Target sequence: MSNSWTAVSILASTLALSACGLGSPVLRAADGKLAACPPAPHCVSSLASGEQQVAPLRYTGAAAAARERLARTIAGLPRYAVLRNEGDYLYASYTSPLMRYVDDLELVFSQSEPGRIEVRSSSRIGYYDFGANRAHVEELRAAFKPSP

Starting binder sequence: MELNDRYIIEGMLFPDDDDPNVYVLLSALYDKKLGKYVTNKEVKIDGKVNGKTIEEKAKEELEKVKKEFKEYIKKNQ

The two are predicted to dock like this:
């Protein structure tokens, strides 16, 4: 138990000190495309290849209705907050309950391929996330009802 | 990452502040029913030892931590 208290205190202090300099999210560019994953093993994207690749999400029916269903799905998951929900875009953050690191989850409803949602999930800090960002996407896929 | 319907394990690997060849695995067990962390563990990992990548070493260490957390759950239920 001594390791527990020391680690929690140190981590909480480190994150609090870094709060003023918290990593900024790297979000999609003005051209509307999801940013490429950096080469760090804490990012997945439906536009990436190799170890960073994750399947896109799918939906049927009107894109705007699907976006609203998806936003409600995200808002129903613990520790997520929907930050943008407009046009072809959804952006949510996940905040870890203890370490308070933030992962950014972005979804773009493809204009060229109706029924396809591009997705990116990436950590702001740390080096290796043990697949947490992939798990965020798969948790959302499992919870999301793709059809009206 | 879900451990089961009630528990989540969180882990992240950070570089050590003092030694560029060392990494710190911070892990915590979250109880969704209680809405709080119930235990955690910090492990330092030497990146220079053996031929495995730091990611491979960190995965192995996290599996040991998961086993410890499962034992913690059994003792506290």
């Amino acid at each position: 138990m001594s390791n527990s208290w020391t680690a929690v205190s140190i981590l909480a202090s480190t994150l609090a000190l870094s709060a003023c300099g918290l990593g900024s999210p790297v979000l999609r560019a003005a051209d509307g495309k999801l940013a490429a994953c950096p080469p760090a093993p804490h990012c997945v994207s439906s536009l990436a290849s190799g170890e960073q690749q994750v399947a896109p999400l799918r939906y049927t029916g009107a894109a705007a209705a699907a976006r609203e269903r998806l936003a409600r799905t995200i808002a129903g998951l613990p520790r997520y907050a929907v930050l943008r929900n407009e046009g072809d875009y959804l952006y949510a953050s996940y905040t870890s309950p203890l370490m308070r690191y933030v992962d950014d989850l972005e979804l773009v409803f493809s204009q060229s391929e109706p029924g396809r949602i591009e997705v990116r999930s990436s950590s702001r800090i740390g080096y290796y996330d043990f697949g947490a960002n992939r798990a965020h996407v798969e948790e959302l896929r499992a919870a999301f009802k793709p059809s009206p | 990452m879900e451990l089961n319907d009630r528990y989540i394990i969180e882990g992240m690997l950070f570089p050590d502040d003092d030694d560029p060849n060392v990494y710190v695995l911070l892990s915590a067990l979250y109880d969704k029913k209680l809405g709080k962390y119930v235990t955690n563990k910090e492990v330092k990992i030497d990146g220079k030892v053996n031929g495995k990548t730091i990611e491979e070493k960190a995965k192995e260490e996290l599996e040991k931590v998961k086993k410890e957390f499962k034992e913690y759950i059994k003792k506290n239920q």

The target was a DUF1499 domain-containing protein from Gammaproteobacteria, and the binder a 77-residue minibinder. The site consisted mainly of two neighbouring stretches of the target, both largely loop. One ran from S96 to Y101 and displayed P97, L98 and M99; the other ran from I125 to F130 and displayed the aromatic rings of Y127, Y128 and F130. The binder met them with its second, third and fourth strands and its first helix, and the backbone of its L13 was hydrogen bonded to that of target Y127 and Y128. All structures and binding effects described here were computed, and none should be taken as an experimental result.

The first mutant, G11P in the binder's second strand, improved predicted binding. The glycine had only grazed target M99, Y101 and F130, whereas the proline ring rested against F130. Proline offers a compact nonpolar surface to an aromatic ring and also restricts the backbone, and either property may have helped. Binder E55 lost its nonpolar contact with target Y127, but the mutant became the running best.

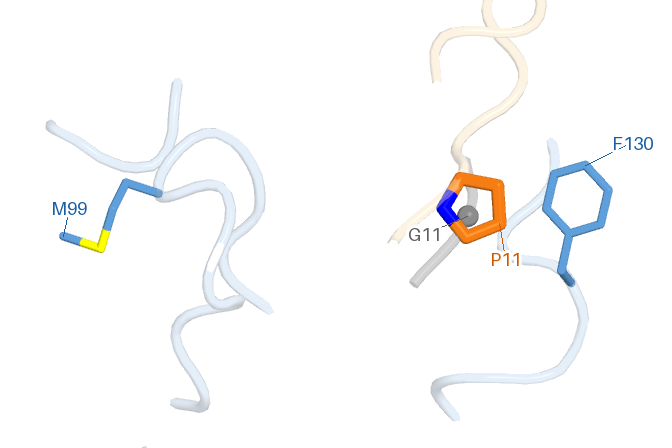
G11P beside target M99 and F130, with the old side chain in gray, the new one in orange and target residues in blue. Each close-up shows one of several predicted models, with close polar atoms joined by dashes; the discussion ignores those that don't recur across predictions.

At the next position, M12E was predicted to weaken binding severely. The methionine had lain against target Y101, G126 and D129, bridging the two stretches of the site. With glutamate there, the model could not place the binder reliably. A likely reason is that a flexible, greasy side chain had given way to a charge that is costly to bury, particularly beside the acidic D129. M12 was retained.

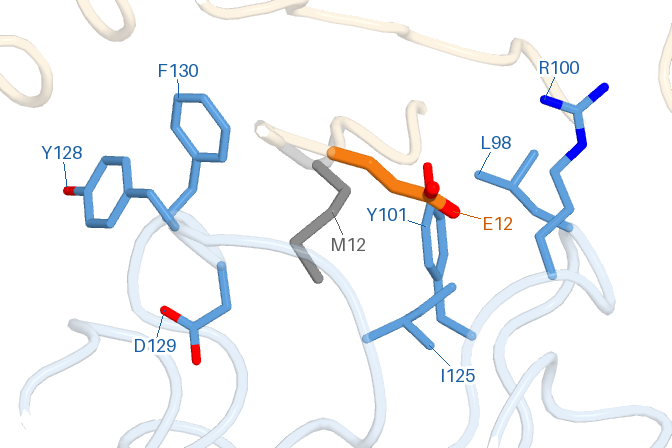
M12E laid onto the earlier design's pose, among target residues including Y101, Y128, D129 and F130.

Computed binding went down with F14A, further along the same strand. The phenylalanine had covered target Y101, I125 and G126, while the alanine made only glancing contact with G126 and Y127. Binder L26 picked up target L98, and binder E55 let go of target P41. A glycine such as G126 leaves the backbone exposed for a flat ring to lie against, and a methyl group was probably too small to cover that patch. The mutation was dropped.

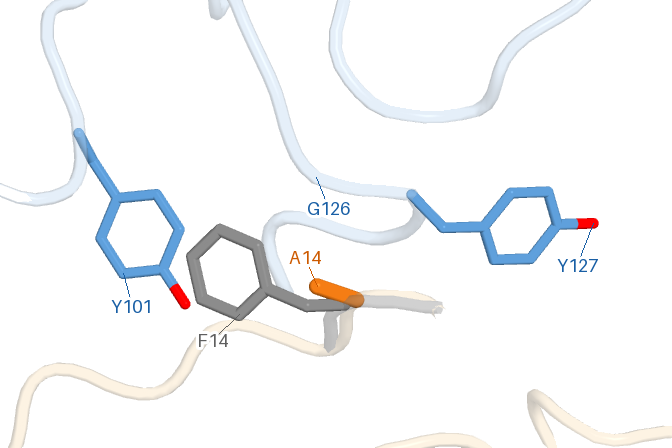
F14A near target Y101, G126 and Y127, with the old binder laid onto the new pose.

Combining F14Y, A28G and A58Y made the binder far less likely to bind, by the model. No dependable pose emerged. Beforehand, F14 had lain on its patch, A28 in the third strand had touched target L98, and A58 in the helix had touched target F130. The added hydroxyl at 14 may have lacked a partner, glycine may have loosened the strand, or tyrosine may have been too big at 58. Their effects could not be separated, and none was kept.

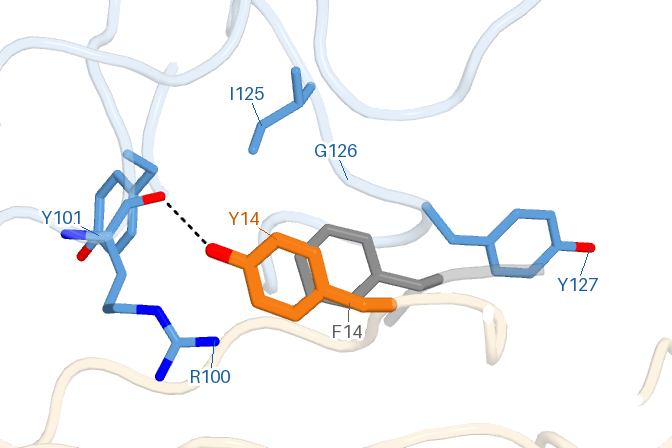
F14Y with target R100, Y101, I125, G126 and Y127.

The mutant carrying I8N, M12H and A58G also showed sharply reduced predicted binding, again without a trustworthy pose. I8, in the second strand, had made no lasting contact with the target, though a polar replacement could have disturbed the binder's own fold. Histidine put a rigid, polar ring in place of the bridging methionine, and glycine removed the methyl that met target F130, besides being a poor helix former. The result was consistent with a preference for methionine at 12 but did not isolate it, and the set was discarded.

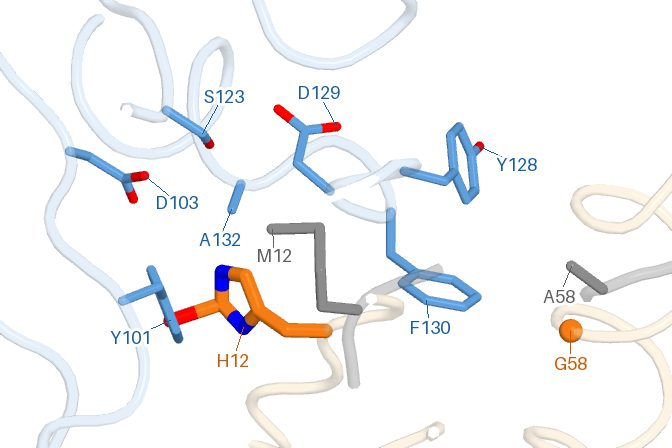
M12H and A58G among target residues including Y101, Y128, D129 and F130.

Y37F, in the fourth strand, was predicted to boost binding greatly. The ring touched target L98 both before and after, so the contacts did not explain the size of the gain. Phenylalanine lacks only the hydroxyl of tyrosine, and one plausible reading is that a wholly nonpolar ring sat more comfortably beside the leucine. This mutant, now carrying G11P and Y37F, became the running best.

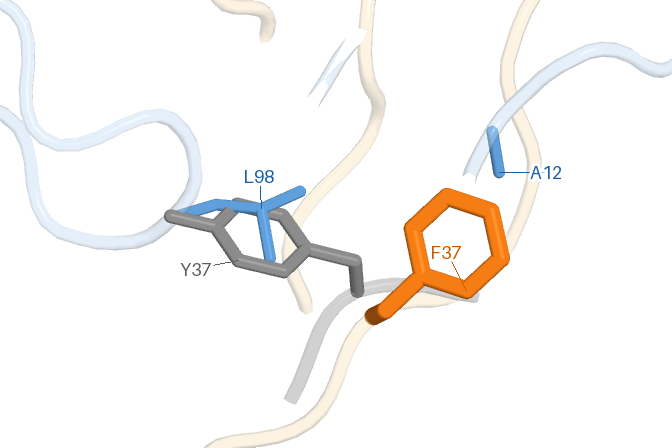
Y37F near target L98 and A12, with the old binder laid onto the new pose.

With L25F in the third strand, computed binding fell steeply. Either side chain reached target F130, but the surroundings changed. Binder M12 lost target G126 and D129, and the backbone hydrogen bond between binder L13 and target Y128 disappeared. New contacts formed on the other side of the site, from binder E10 to target Y101 and from binder M12 and L26 to target M99. The larger ring seems to have wedged the binder away from the aromatic loop, so leucine stayed.

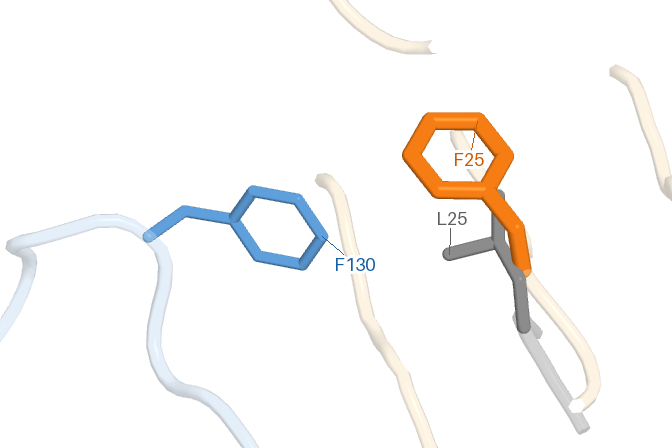
L25F next to target F130.

F14A then returned alongside K44R and I45D, and predicted binding was greatly reduced. The alanine held no persistent contact with the target, and neither did fourth-strand positions 44 and 45, before or after mutation. As with L25F, binder M12 came off target G126 and D129 and the L13 backbone bond to target Y128 was lost, although binder E55 regained its nonpolar contact with target Y127. F14A had already been unfavourable alone, and aspartate in place of a strand isoleucine may have added strain within the binder. All three were left behind.

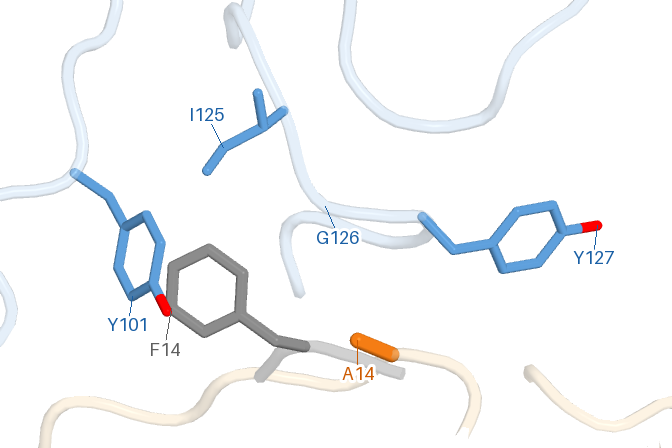
F14A with target Y101, I125, G126 and Y127.

In the helix, L62W was predicted to diminish binding. Tryptophan touched target F130 just as leucine had, and the mutant even gained a salt bridge from binder E2 to target R79 and a nonpolar contact from binder E55 to target Y127. The contacts therefore offered no clear cause. Perhaps the indole fitted less well around a phenylalanine already surrounded by binder side chains. L62 remained.

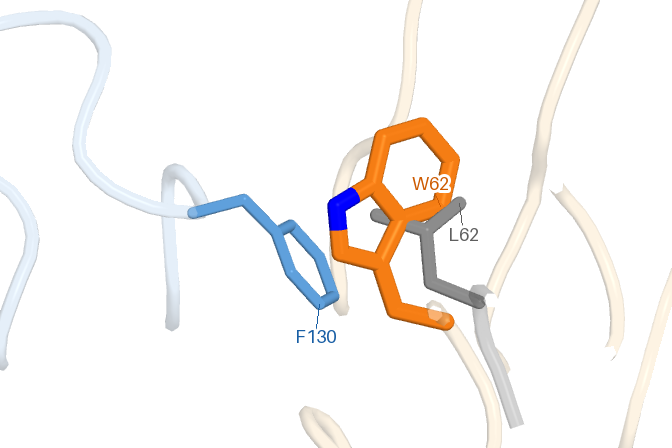
L62W next to target F130.

A28I, N40P and K44E together sent computed binding down a long way. In the running best, A28 now touched target M99; isoleucine reached both L98 and M99, while binder E10 lost its nonpolar contact with M99. Positions 40 and 44 had no stable hold on the target in either form. The branched side chain may have crowded E10, but a proline in the fourth strand or the charge reversal at 44 could also have been responsible. The running best stood.

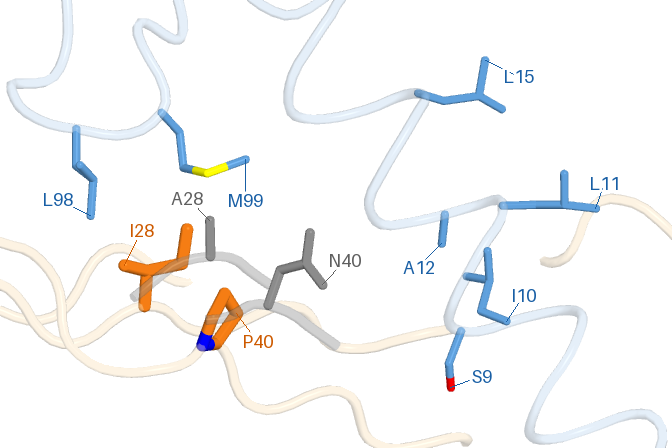
A28I and N40P with target residues including L98, M99, L11 and A12.

The helix mutation E55W was predicted to weaken binding drastically. The glutamate had lain against target P41 and Y128 while hydrogen bonding to Y127, and with tryptophan the model found no convincing arrangement of the complex. Although the neighbourhood was aromatic, it apparently suited a slender side chain with a polar tip better than another bulky ring. E55 was kept.

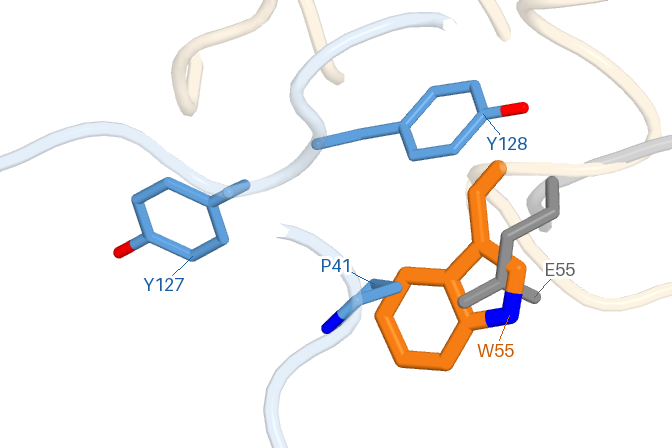
E55W with target P41, Y127 and Y128.

E10W, back in the second strand, likewise left the binder much less likely to bind in the model. In the running best, E10 lay along target S96 to M99 and hydrogen bonded to S96 and to the backbone of L98 and M99. A carboxylate is well suited to accepting bonds from a hydroxyl and from the exposed amides of a loop. Tryptophan made none of these bonds and touched target Y94 instead, the pose shifted, and binder Y30 lost target L98. It was not adopted.

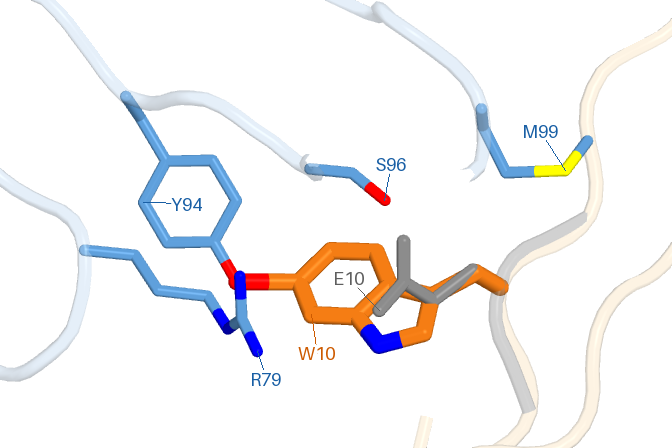
E10W near target R79, Y94, S96 and M99, with the old binder laid onto the new pose.

The smaller hydrophobic replacement E10I also reduced predicted binding by a large margin. Isoleucine touched target P97 and Y101 but could supply none of the glutamate's hydrogen bonds. Binder F37 gained target P97, while binder A28 lost target M99 and Y30 again lost L98. Since two side chains of different size both fared badly, the missing polar anchor was a more likely cause than bulk alone, and E10 stayed.

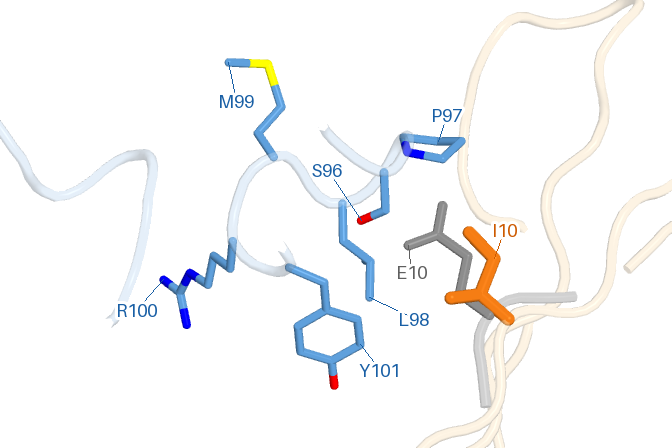
E10I along target residues S96 to Y101.

Predicted binding improved with L26V, E42L and K44M. In the third strand, L26 had only brushed target M99 and Y101, and valine brushed Y101 alone. Positions 42 and 44 formed no regular contact with the target before or after. The interface thus gave little explanation. Valine favours strand conformations, and the two nonpolar replacements may have firmed up the binder's sheet, but no single mutation could be credited. All three entered the running best.

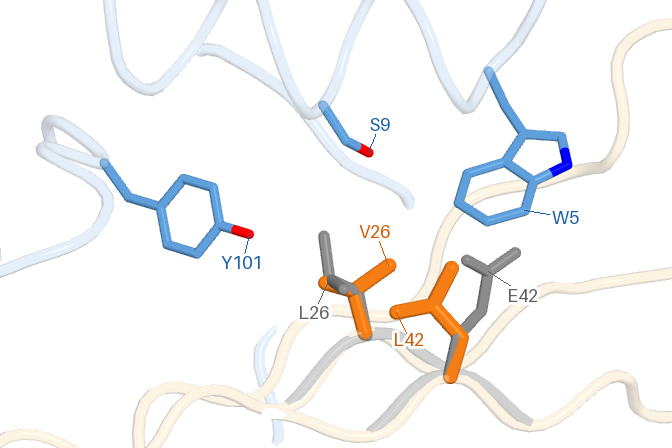
L26V and E42L with target Y101, W5 and S9, the old binder laid onto the new pose.

On that background, A28R was predicted to diminish binding strongly. The alanine had touched target M99, and arginine reached both L98 and M99 while binder E10 lost its nonpolar contact with M99. The same exchange had appeared in the mutant containing A28I, which suggested that larger side chains here, charged or not, intruded on E10. Arginine also brought a charge to a hydrophobic patch. Alanine was retained.

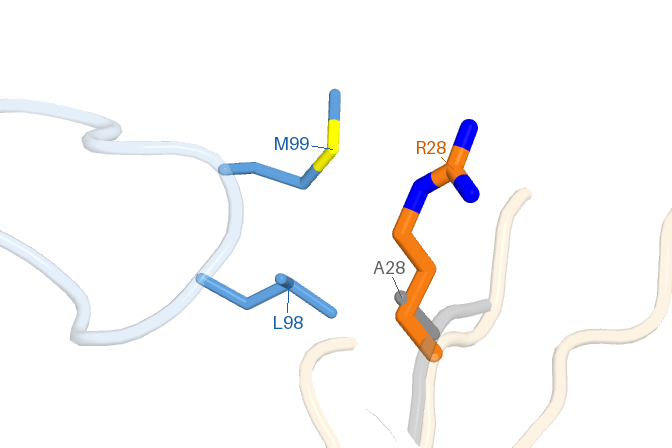
A28R beside target L98 and M99.

Computed binding dropped heavily for the combination of L13V, D17E and Y23K. Valine preserved the backbone bonds to target Y127 and Y128 and the contacts with Y128 and F130, and added one with Y127. Loop position 17 made no sustained contact either way. Lysine at 23, in the third strand, still touched target Y127, though without a ring to set against it. Elsewhere, binder P15, V26 and A58 gained target G126, L11 and Y128 respectively, while binder A28 lost target M99 and Y30 lost target P97. The missing ring or the looser hold on that loop may have mattered, but the cause was unresolved and the mutant was set aside.

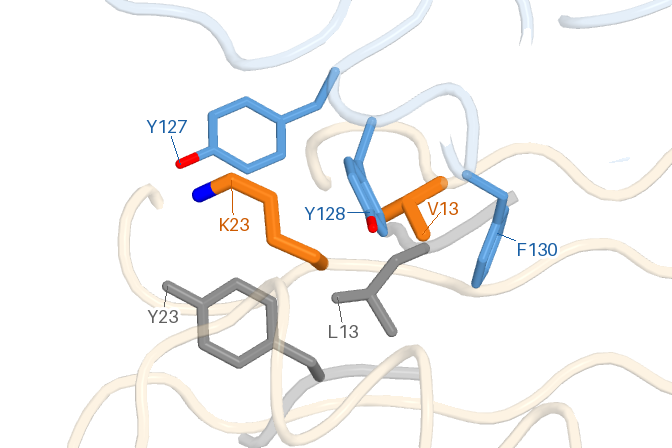
L13V and Y23K with target Y127, Y128 and F130.

The best design overall carried G11P, L26V, Y37F, E42L and K44M. Its predicted binding was much stronger than that of the starting binder, and its interface was modelled with confidence, including the salt bridge from binder E2 to target R79.

Final binder sequence: MELNDRYIIEPMLFPDDDDPNVYVLVSALYDKKLGKFVTNKLVMIDGKVNGKTIEEKAKEELEKVKKEFKEYIKKNQ

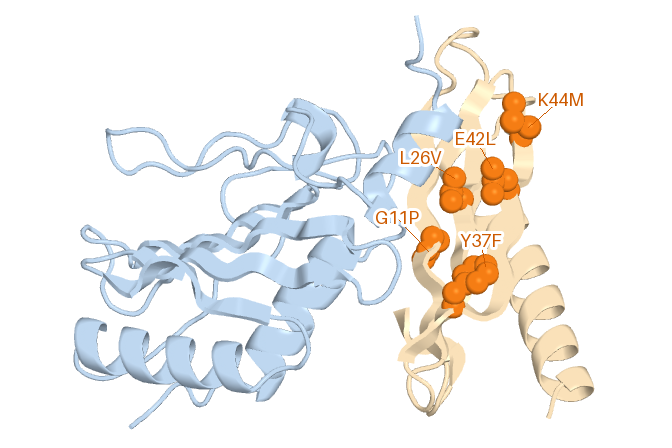
The whole final complex, with the target in pale blue, the binder in pale orange and side chains that differ from the start as orange spheres.

For this target, the predictions favoured a closely fitted nonpolar surface held by well-placed hydrogen bonds. At the target's S96 to M99 loop, they favoured a binder glutamate at 10 as a polar anchor, a small alanine at 28 and phenylalanine at 37 against L98. Towards the aromatic loop, they favoured methionine at 12, phenylalanine at 14 over G126, and intact backbone bonding from residue 13 to Y127 and Y128, with glutamate at 55 bonding to Y127. Target F130 was best served by modest nonpolar side chains, proline at 11 and leucines at 25 and 62, while Y23 and A58 were retained without being tested alone. The changes to avoid, by the model, were an acid at 12, a hydrophobe at 10, loss of the ring at 14, and extra bulk at 25, 28, 55 or 62.